The starting design was a 118-residue nanobody set against a largely helical surface of a DUF1398 domain-containing protein from Pseudomonadota. All structures and outcomes described here were computed, so they are plausible predictions that no measurement has confirmed.

Target sequence: MDYRRGETTYYFANGSSIRHVFETDEALIAADFDAKLIQEAILAAQSGQVMYPLFKALTFQAGCIGYHVWISGKNVQYFGRLGESHTEKFPV

Starting nanobody: QVQLQESGGGLVQAGGSLRLSCAASAASSNIVYMGWYRQAPGKERAAAAAALRGGLTAAADSVKGRFTISRDNAKNTVYLQMNSLKPEDTAVYYCAAAVLGDRLESYWGQGTQVTVSS

Predicted starting complex, target first:
Amino acid sequence: MDYRRGETTYYFANGSSIRHVFETDEALIAADFDAKLIQEAILAAQSGQVMYPLFKALTFQAGCIGYHVWISGKNVQYFGRLGESHTEKFPV
Amino acid sequence: QVQLQESGGGLVQAGGSLRLSCAASAASSNIVYMGWYRQAPGKERAAAAAALRGGLTAAADSVKGRFTISRDNAKNTVYLQMNSLKPEDTAVYYCAAAVLGDRLESYWGQGTQVTVSS
């Protein structure tokens, strides 16, 4: 329903979840989802070179409309409008 | 090891333009990110613009529309075209890169001074 807005959902071990919806202009999110560009943005953020505002902008340009954080599964799943996904494991 | 060499800084009148360049001295490097930070006197270093190897770019809201980042992957070089410069753009501009080898490492240039006079 809210795919015109960015969103994040955290899934906890006890089965509960917390969903956060971010204001965004859907026109700023690219139509095509590109998992390689998502991974590049993640690497830039992990290096400390890209902070939150630029990271968000880069993921939008790669077609990311949101992500799910799986606490027990220790991964983040980035997703696009057509159900595309890219999964990154938490750093060890 | 990667070394970053900035060039193109200097003194310019408000409304003018400058183009910064930063070349990375590393063969066969997987440079996933190149970008520009700036540090005004008395302020913390802040991101100005970013360019991913895959072609995506972004710029901070304070410079969006005036600064354009571009990247030549064949030359391992990133450029920052700065137009409509304002005195508040006065800062040391640092080139930065993130390189994925056996591990993810980040690198910084020495910085180049940009001074915009009224």
């Amino acid at each position: 329903m809210d795919y015109r807005r960015g969103e994040t959902t955290y899934y906890f071990a006890n089965g509960s979840s917390i969903r956060h919806v971010f204001e965004t202009d859907e026109a700023l999110i690219a139509a095509d989802f590109d998992a390689k560009l998502i991974q590049e943005a993640i690497l830039a953020a992990q290096s400390g070179q890209v902070m939150y505002p630029l990271f968000k902008a880069l993921t939008f340009q790669a077609g990311c409309i949101g992500y799910h954080v799986w606490i027990s599964g220790k991964n983040v799943q980035y997703f696009g409008r057509l159900g595309e996904s890219h999964t990154e494991k938490f750093p060890v | 090891q990667v070394q970053l060499q900035e060039s193109g800084g200097g003194l310019v009148q408000a409304g003018g333009s400058l183009r910064l360049s930063c070349a990375a001295s590393a063969a066969s490097s997987n440079i996933v990110y190149m970008g520009w930070y700036r540090q005004a006197p008395g302020k913390e270093r802040a991101a100005a613009a970013a360019a991913l190897r895959g072609g995506l770019t972004a710029a901070a809201d304070s410079v969006k529309g005036r600064f354009t980042i571009s990247r030549d992957n064949a030359k391992n070089t990133v450029y920052l075209q700065m137009n409509s410069l304002k005195p508040e753009d006065t800062a040391v501009y640092y080139c930065a890169a993130a390189v994925l080898g056996d591990r993810l490492e980040s690198y910084w240039g020495q910085g180049t001074q940009v001074t915009v006079s009224s």

Residues are numbered sequentially along each chain, without an antibody numbering scheme. In the binder's CDR2, Leu52, Leu56 and Ala58 gathered around target Leu58, while the backbones of Gly54 and Thr57 hydrogen-bonded to target Glu40 and Gln61, respectively. Binder Val32 and Leu104 lay against target Leu43. Target Gln49, in a loop, was surrounded by the binder's Tyr33 from CDR1, Ser106 from CDR3, and Tyr37 and Trp108 from the framework. Every change was made in the binder, each time on the best design so far.

The first mutant was Tyr33→Ile. The tyrosine had rested against target Ala44, Gln49 and Val50 and hydrogen-bonded to the Gln49 backbone. Predicted affinity was about the same, and the starting design was kept. Isoleucine touched only Ala44, but binder Arg53 gained a salt bridge to target Glu40, and binder Ser106 gained hydrogen bonds to target Ser47 and Gln49. These may have offset the loss of the ring.

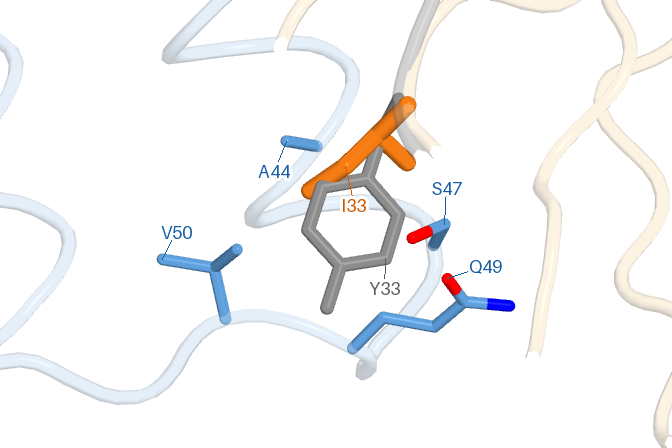
Tyr33→Ile, with the old side chain in gray, the new one in orange, and target Ala44, Ser47, Gln49 and Val50 in blue. The close-ups each come from a single predicted structure, whose polar contacts are dashed; the text goes by what most predictions agree on, which may be fewer bonds.

Leu52→Tyr replaced a CDR2 side chain that lay against target Glu40, Ala41 and Leu58. The mutant was a poorer predicted binder and was dropped. It could not be placed reliably on the target, possibly because the long, rigid ring did not fit against those helical residues.

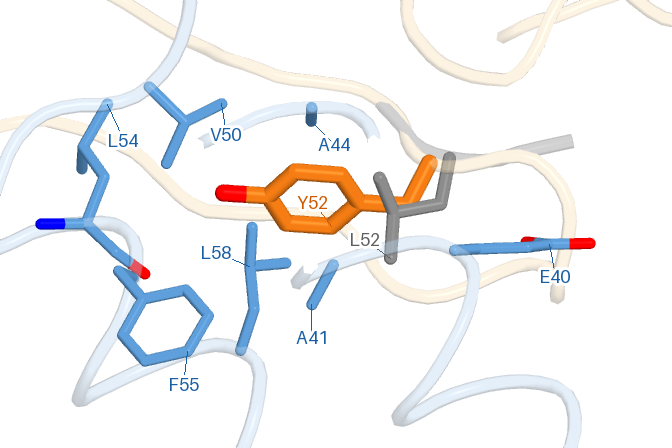
Leu52→Tyr laid onto the earlier design's pose, near target Glu40, Ala41, Ala44 and Leu58.

Tyr33→His again altered the residue that bonded to the backbone of target Gln49. This mutant scored above the start and became the best design so far. Histidine kept the packing against target Ala44, Gln49 and Val50 but bonded to the Gln49 side chain, which has an amide able both to donate and to accept hydrogen bonds. Binder Ala96 and the Ala98 backbone also reached Gln49, suggesting that the smaller polar ring let it settle against CDR3.

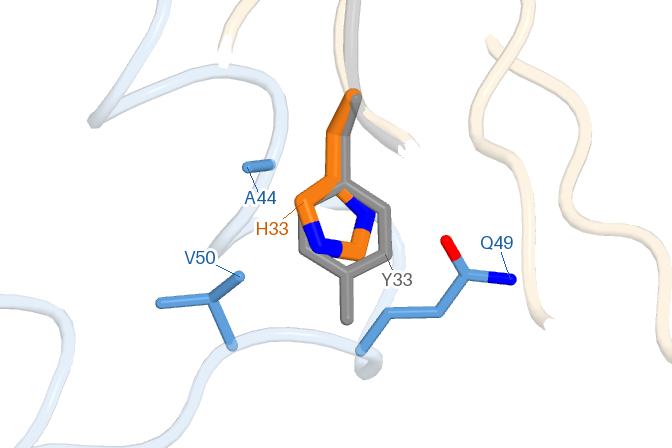
Tyr33→His beside target Ala44, Gln49 and Val50.

With His33 in place, the next mutant was Leu52→Pro + Thr57→Leu + Ala96→Lys. Leu52 had covered target Glu40, Ala41 and Leu58, the Thr57 backbone had bonded to target Gln61, and Ala96 had touched target Gln49. Predicted affinity was far lower, and no dependable binding arrangement emerged. Proline may have distorted CDR2, or lysine crowded Gln49, but their effects could not be separated.

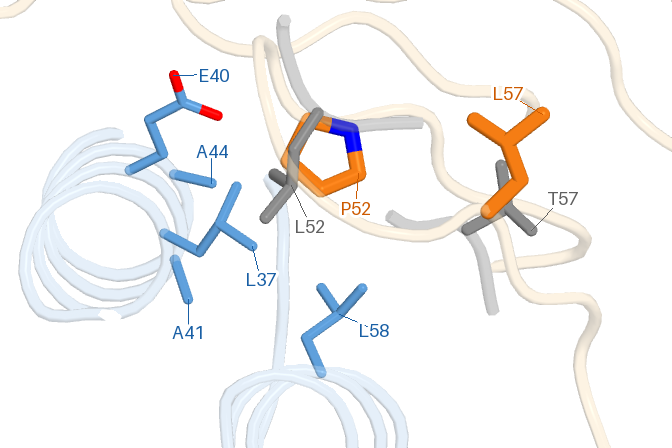
Leu52→Pro + Thr57→Leu overlaid on the earlier pose, with target Leu37, Glu40, Ala41 and Leu58.

Thr57→His + Ala98→Arg + Tyr107→His changed residues that hydrogen-bonded through their backbones, the first to target Gln61 and the others to target Gln49. It scored far below the His33 design, and its position on the target was uncertain. Backbone bonds need a close approach, which a long arginine in place of alanine could have obstructed, although either histidine might also have contributed.

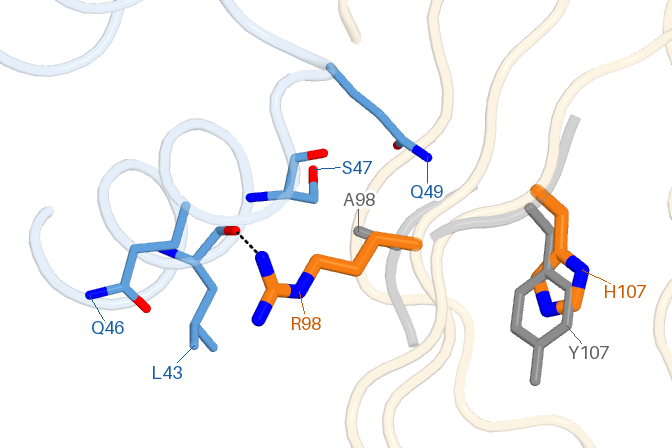
Ala98→Arg + Tyr107→His near target Leu43, Gln46, Ser47 and Gln49.

His33→Trp enlarged the ring that touched target Ala44 and Val50 and bonded to target Gln49. The change was expected to hurt greatly. Tryptophan kept the packing, but its hydrogen bond went to target Ser47. Binder Ala96, Ala97 and Ala98 lost their contacts with Gln49, though binder Ser106 gained a bond to it. The bulky indole probably displaced the glutamine from the CDR3 backbone.

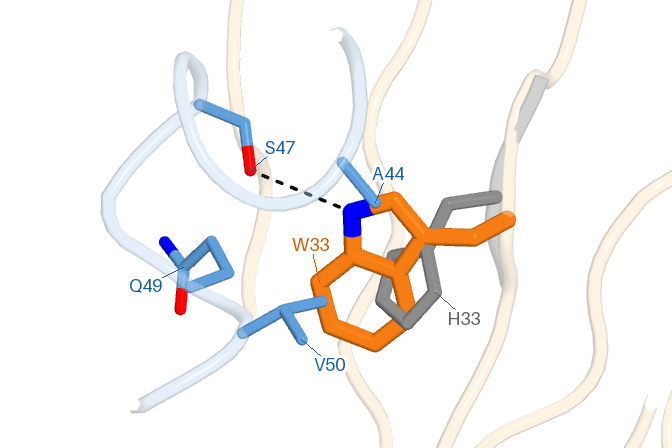
His33→Trp with target Ala44, Ser47, Gln49 and Val50.

His33→Lys put a flexible, charged chain where the ring had met target Ala44, Gln49 and Val50. This was a far poorer predicted binder, with no trustworthy pose. A likely cost was the partial burial of a positive charge among uncharged target residues.

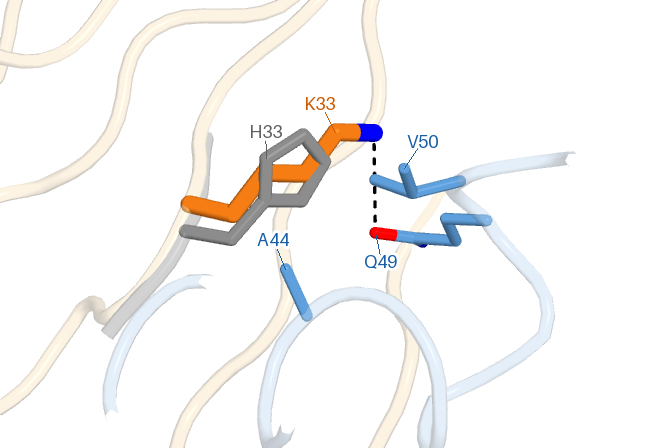
His33→Lys next to target Ala44, Gln49 and Val50.

In Leu52→Thr + Arg53→Ser + Asp102→Glu, the leucine had contacted target Glu40, Ala41 and Leu58, the arginine had formed a salt bridge with Glu40, and the CDR3 aspartate had no consistent partner. The mutant was inferior to the His33 design by the score. Thr52 and Ser53 both hydrogen-bonded to target Glu40, while binder Glu102 remained unengaged. The new bonds apparently did not repay the lost nonpolar packing and charge pairing.

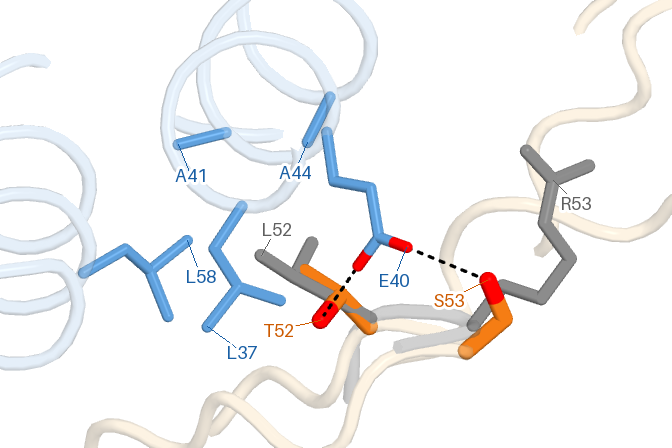
Leu52→Thr + Arg53→Ser facing target Glu40, Ala41, Ala44 and Leu58.

His33→Leu + Leu52→His + Gly54→Lys replaced a hydrogen-bond partner of target Gln49, the leucine lying on target Ala41 and Leu58, and the glycine whose backbone bonded to target Glu40. Predicted affinity was much lower, and the contacts could not be read with confidence. Making a polar site greasy and a greasy site polar may have mismatched both, though no change was isolated.

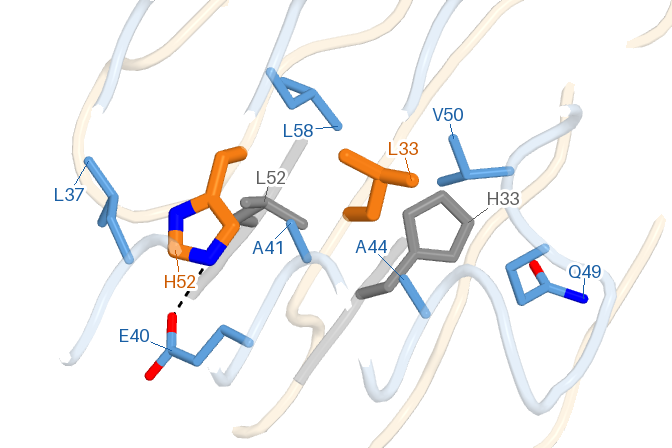
His33→Leu + Leu52→His among target Glu40, Ala44, Gln49 and Leu58.

Leu52→Thr was then tried alone, shortening the side chain that spanned target Glu40, Ala41 and Leu58. It scored below the best design so far, which still carried only Tyr33→His. Threonine touched and hydrogen-bonded to Glu40 but no longer reached Ala41 or Leu58. Since binder Arg53 was retained this time, the result suggested that nonpolar coverage at position 52 was worth more than a polar bond.

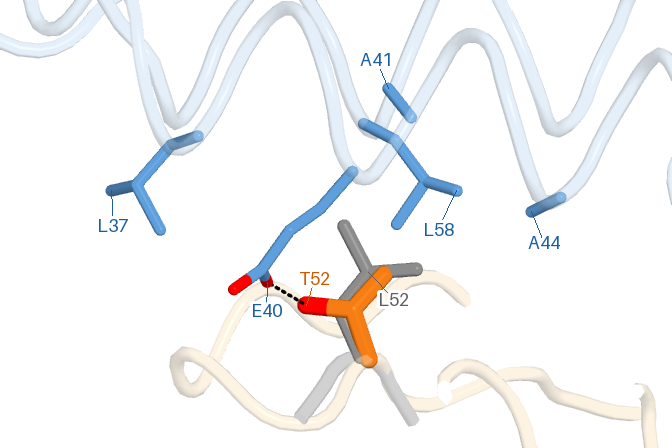
Leu52→Thr with target Leu37, Glu40, Ala41, Ala44 and Leu58.

His33→Asn + Leu52→Ile + Ala97→Val made a change in each CDR. The His33 side chain and Ala97 backbone had bonded to target Gln49, and Leu52 had lain on target Glu40, Ala41 and Leu58. This was a better predicted binder, and all three changes were carried forward. Asn33 and the Val97 backbone preserved the bonds to Gln49, and binder Ser106 added its own. Ile52 kept leucine's partners and also reached target Ala44, as did binder Val32. Some contacts went, including the bond from binder Gly54 to target Glu40. A compact amide beside the glutamine and a branched hydrocarbon against the alanines plausibly fitted more closely, but the credit belonged to the set.

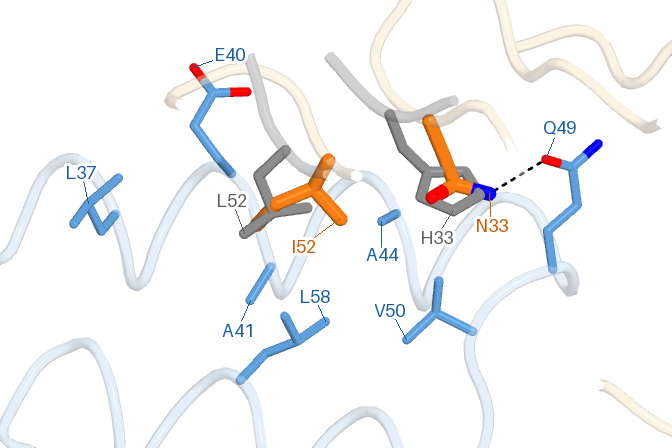
His33→Asn + Leu52→Ile against target Glu40, Ala41, Ala44, Gln49 and Leu58.

On that background came Asn33→Glu + Arg53→Ser + Ser106→Ile. Asn33 and Ser106 had bonded to target Gln49, the serine also to the target Ser47 backbone, and Arg53 had paired with target Glu40. The combination was expected to hurt severely, and it gave no reliable complex. Losing the salt bridge and the Ser106 hydroxyl while putting a charge beside Gln49 probably weakened both polar regions.

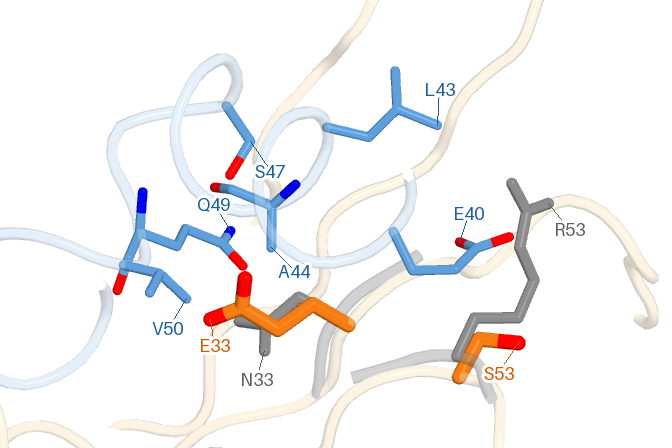
Asn33→Glu + Arg53→Ser superimposed on the earlier pose, near target Glu40, Ser47 and Gln49.

Arg53→Leu + Gly54→Phe + Ala58→Tyr was confined to CDR2. The arginine had paired with target Glu40, the glycine had only grazed target Leu37, and the alanine had sat against target Leu54 and Leu58. The mutant scored far below the best design so far, with its placement unresolved. Aromatic rings may have lacked room where such small residues had been, and leucine could not replace the positive charge.

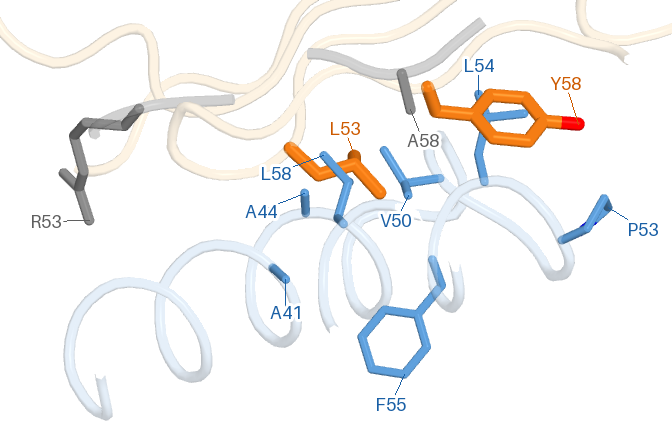
Arg53→Leu + Ala58→Tyr laid onto the earlier pose, with target Ala41, Leu54, Phe55 and Leu58.

Asn33→Phe + Ile52→Thr + Arg53→Ser changed residues that had, respectively, bonded to target Gln49, covered the patch around target Ala41 and Leu58, and paired with target Glu40. Predicted affinity was far lower. Phenylalanine lay on target Ala44, Gln49 and Val50 without a hydrogen bond, and binder Ala98 lost its backbone bond to Gln49. Thr52 and Ser53 again bonded to Glu40 and left the nonpolar patch uncovered. Each of these losses could have contributed.

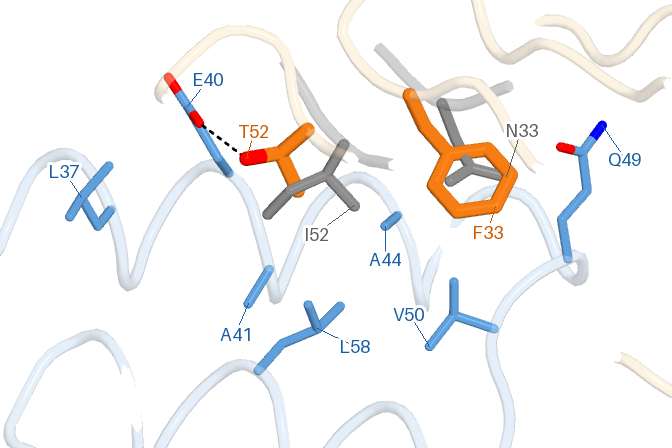
Asn33→Phe + Ile52→Thr beside target Glu40, Ala44, Gln49, Val50 and Leu58.

In Ile52→Gly + Gly54→Ala + Ala96→Pro, the isoleucine had contacted target Glu40, Ala41, Ala44 and Leu58, whereas the other two had merely brushed target Leu37 and Gln49, respectively. The result was far inferior by the score, and no convincing pose was found. Removing the side chain at 52 was a likely cause, though proline could also have disturbed the start of CDR3.

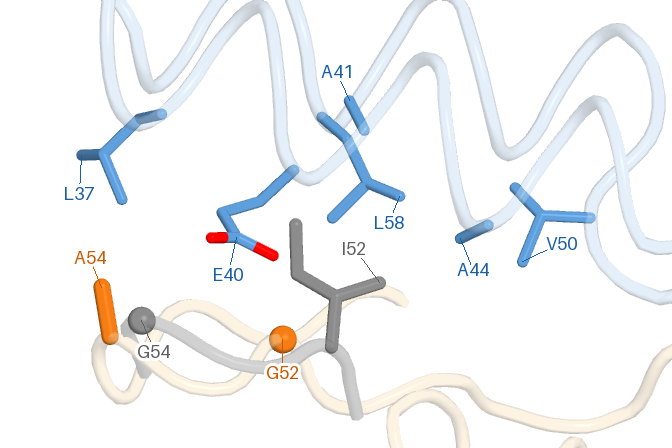
Ile52→Gly + Gly54→Ala overlaid on the earlier pose, near target Leu37, Glu40, Ala41 and Leu58.

Ser106→Pro replaced the CDR3 residue that hydrogen-bonded to target Gln49 and the target Ser47 backbone. It made a much poorer predicted binder. Proline, with neither a hydroxyl nor a backbone NH, simply leaned on Gln49. Binder Ile52 also lost target Ala41, Ala44 and Leu58, suggesting that this local change shifted how the whole nanobody sat.

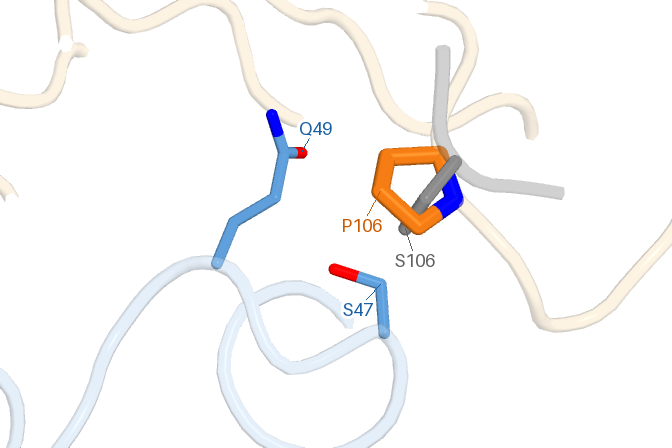
Ser106→Pro with target Ser47 and Gln49.

Asn33→Val exchanged the amide that touched target Ala44 and bonded to target Gln49 for a hydrocarbon of similar size. It scored far below the best design so far. Valine touched both residues but made no hydrogen bond, and binder Ile52 slipped off target Ala41 and Ala44. The bond to the Gln49 side chain therefore seemed important. Tyr33→Ile may have been neutral because the starting tyrosine had no such bond to lose.

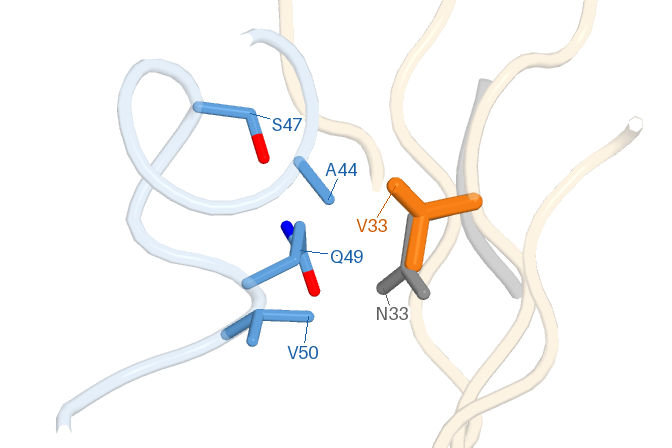
Asn33→Val near target Ala44, Ser47, Gln49 and Val50.

Leu104→Phe enlarged a CDR3 residue resting on target Gln46 and Ser47. Predicted affinity was essentially unchanged, and leucine was kept. The ring also reached target Leu43, but binder Val32 lost target Leu43 and Ala44, and binder Ser106 lost its bond to Ser47. The gains and losses appeared to cancel.

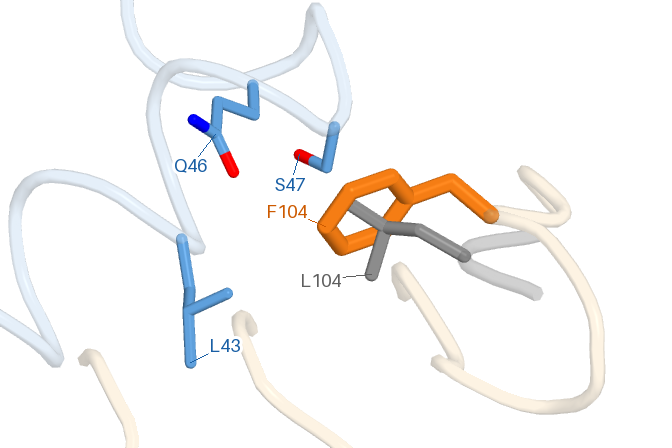
Leu104→Phe against target Leu43, Gln46 and Ser47.

Arg53→Tyr replaced the side chain that lay along target Glu40 and formed a salt bridge with it. The change was expected to hurt substantially, and the mutant's binding position was uncertain. As a single change, it supported a role for the charge pair, although a poor fit of the ring could also have been responsible.

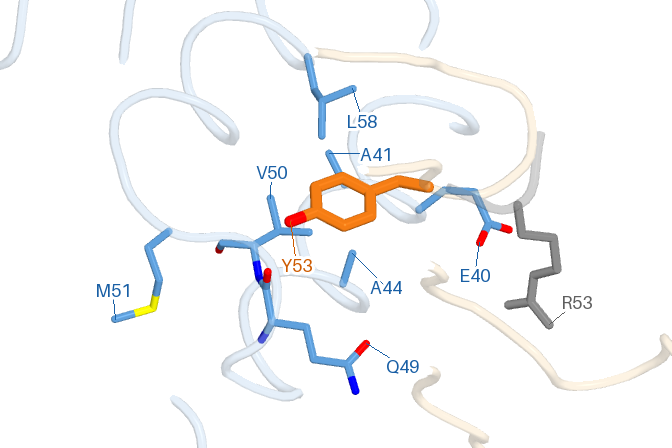
Arg53→Tyr superimposed on the earlier pose, with target Glu40, Ala41, Ala44 and Leu58.

The best design overall differed from the start by Tyr33→Asn + Leu52→Ile + Ala97→Val. It was a far better predicted binder than the starting nanobody, and its interface was modelled with moderate confidence.

Final nanobody: QVQLQESGGGLVQAGGSLRLSCAASAASSNIVNMGWYRQAPGKERAAAAAAIRGGLTAAADSVKGRFTISRDNAKNTVYLQMNSLKPEDTAVYYCAVAVLGDRLESYWGQGTQVTVSS

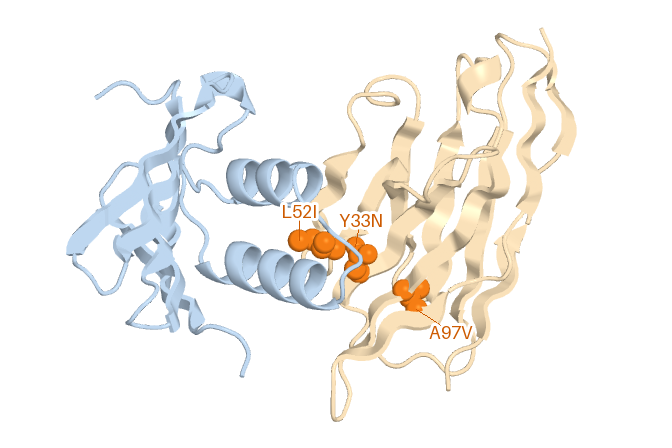
The whole final complex, with the target in pale blue, the binder in pale orange, and the side chains that differ from the start as orange spheres.

The predictions favored a binder that surrounded target Gln49 with hydrogen-bond partners. These were a compact, neutral polar side chain at binder position 33, such as asparagine or histidine, together with Tyr37, Ser106 and the backbone of residues 97 and 98. On the neighboring helical surface, they favored isoleucine or leucine at binder position 52 to cover target Ala41 and Leu58, and arginine at 53 to pair with target Glu40. Binder Leu56 and Ala58 completed that packing, though neither was varied alone, and position 104 accepted either leucine or phenylalanine.

The changes to avoid, by the same predictions, were tryptophan, lysine or valine at binder position 33, threonine or tyrosine at 52, tyrosine at 53 and proline at 106. Larger residues at binder positions 54, 58, 96 and 98 appeared only in combinations that scored poorly, so the case for keeping those small was more tentative.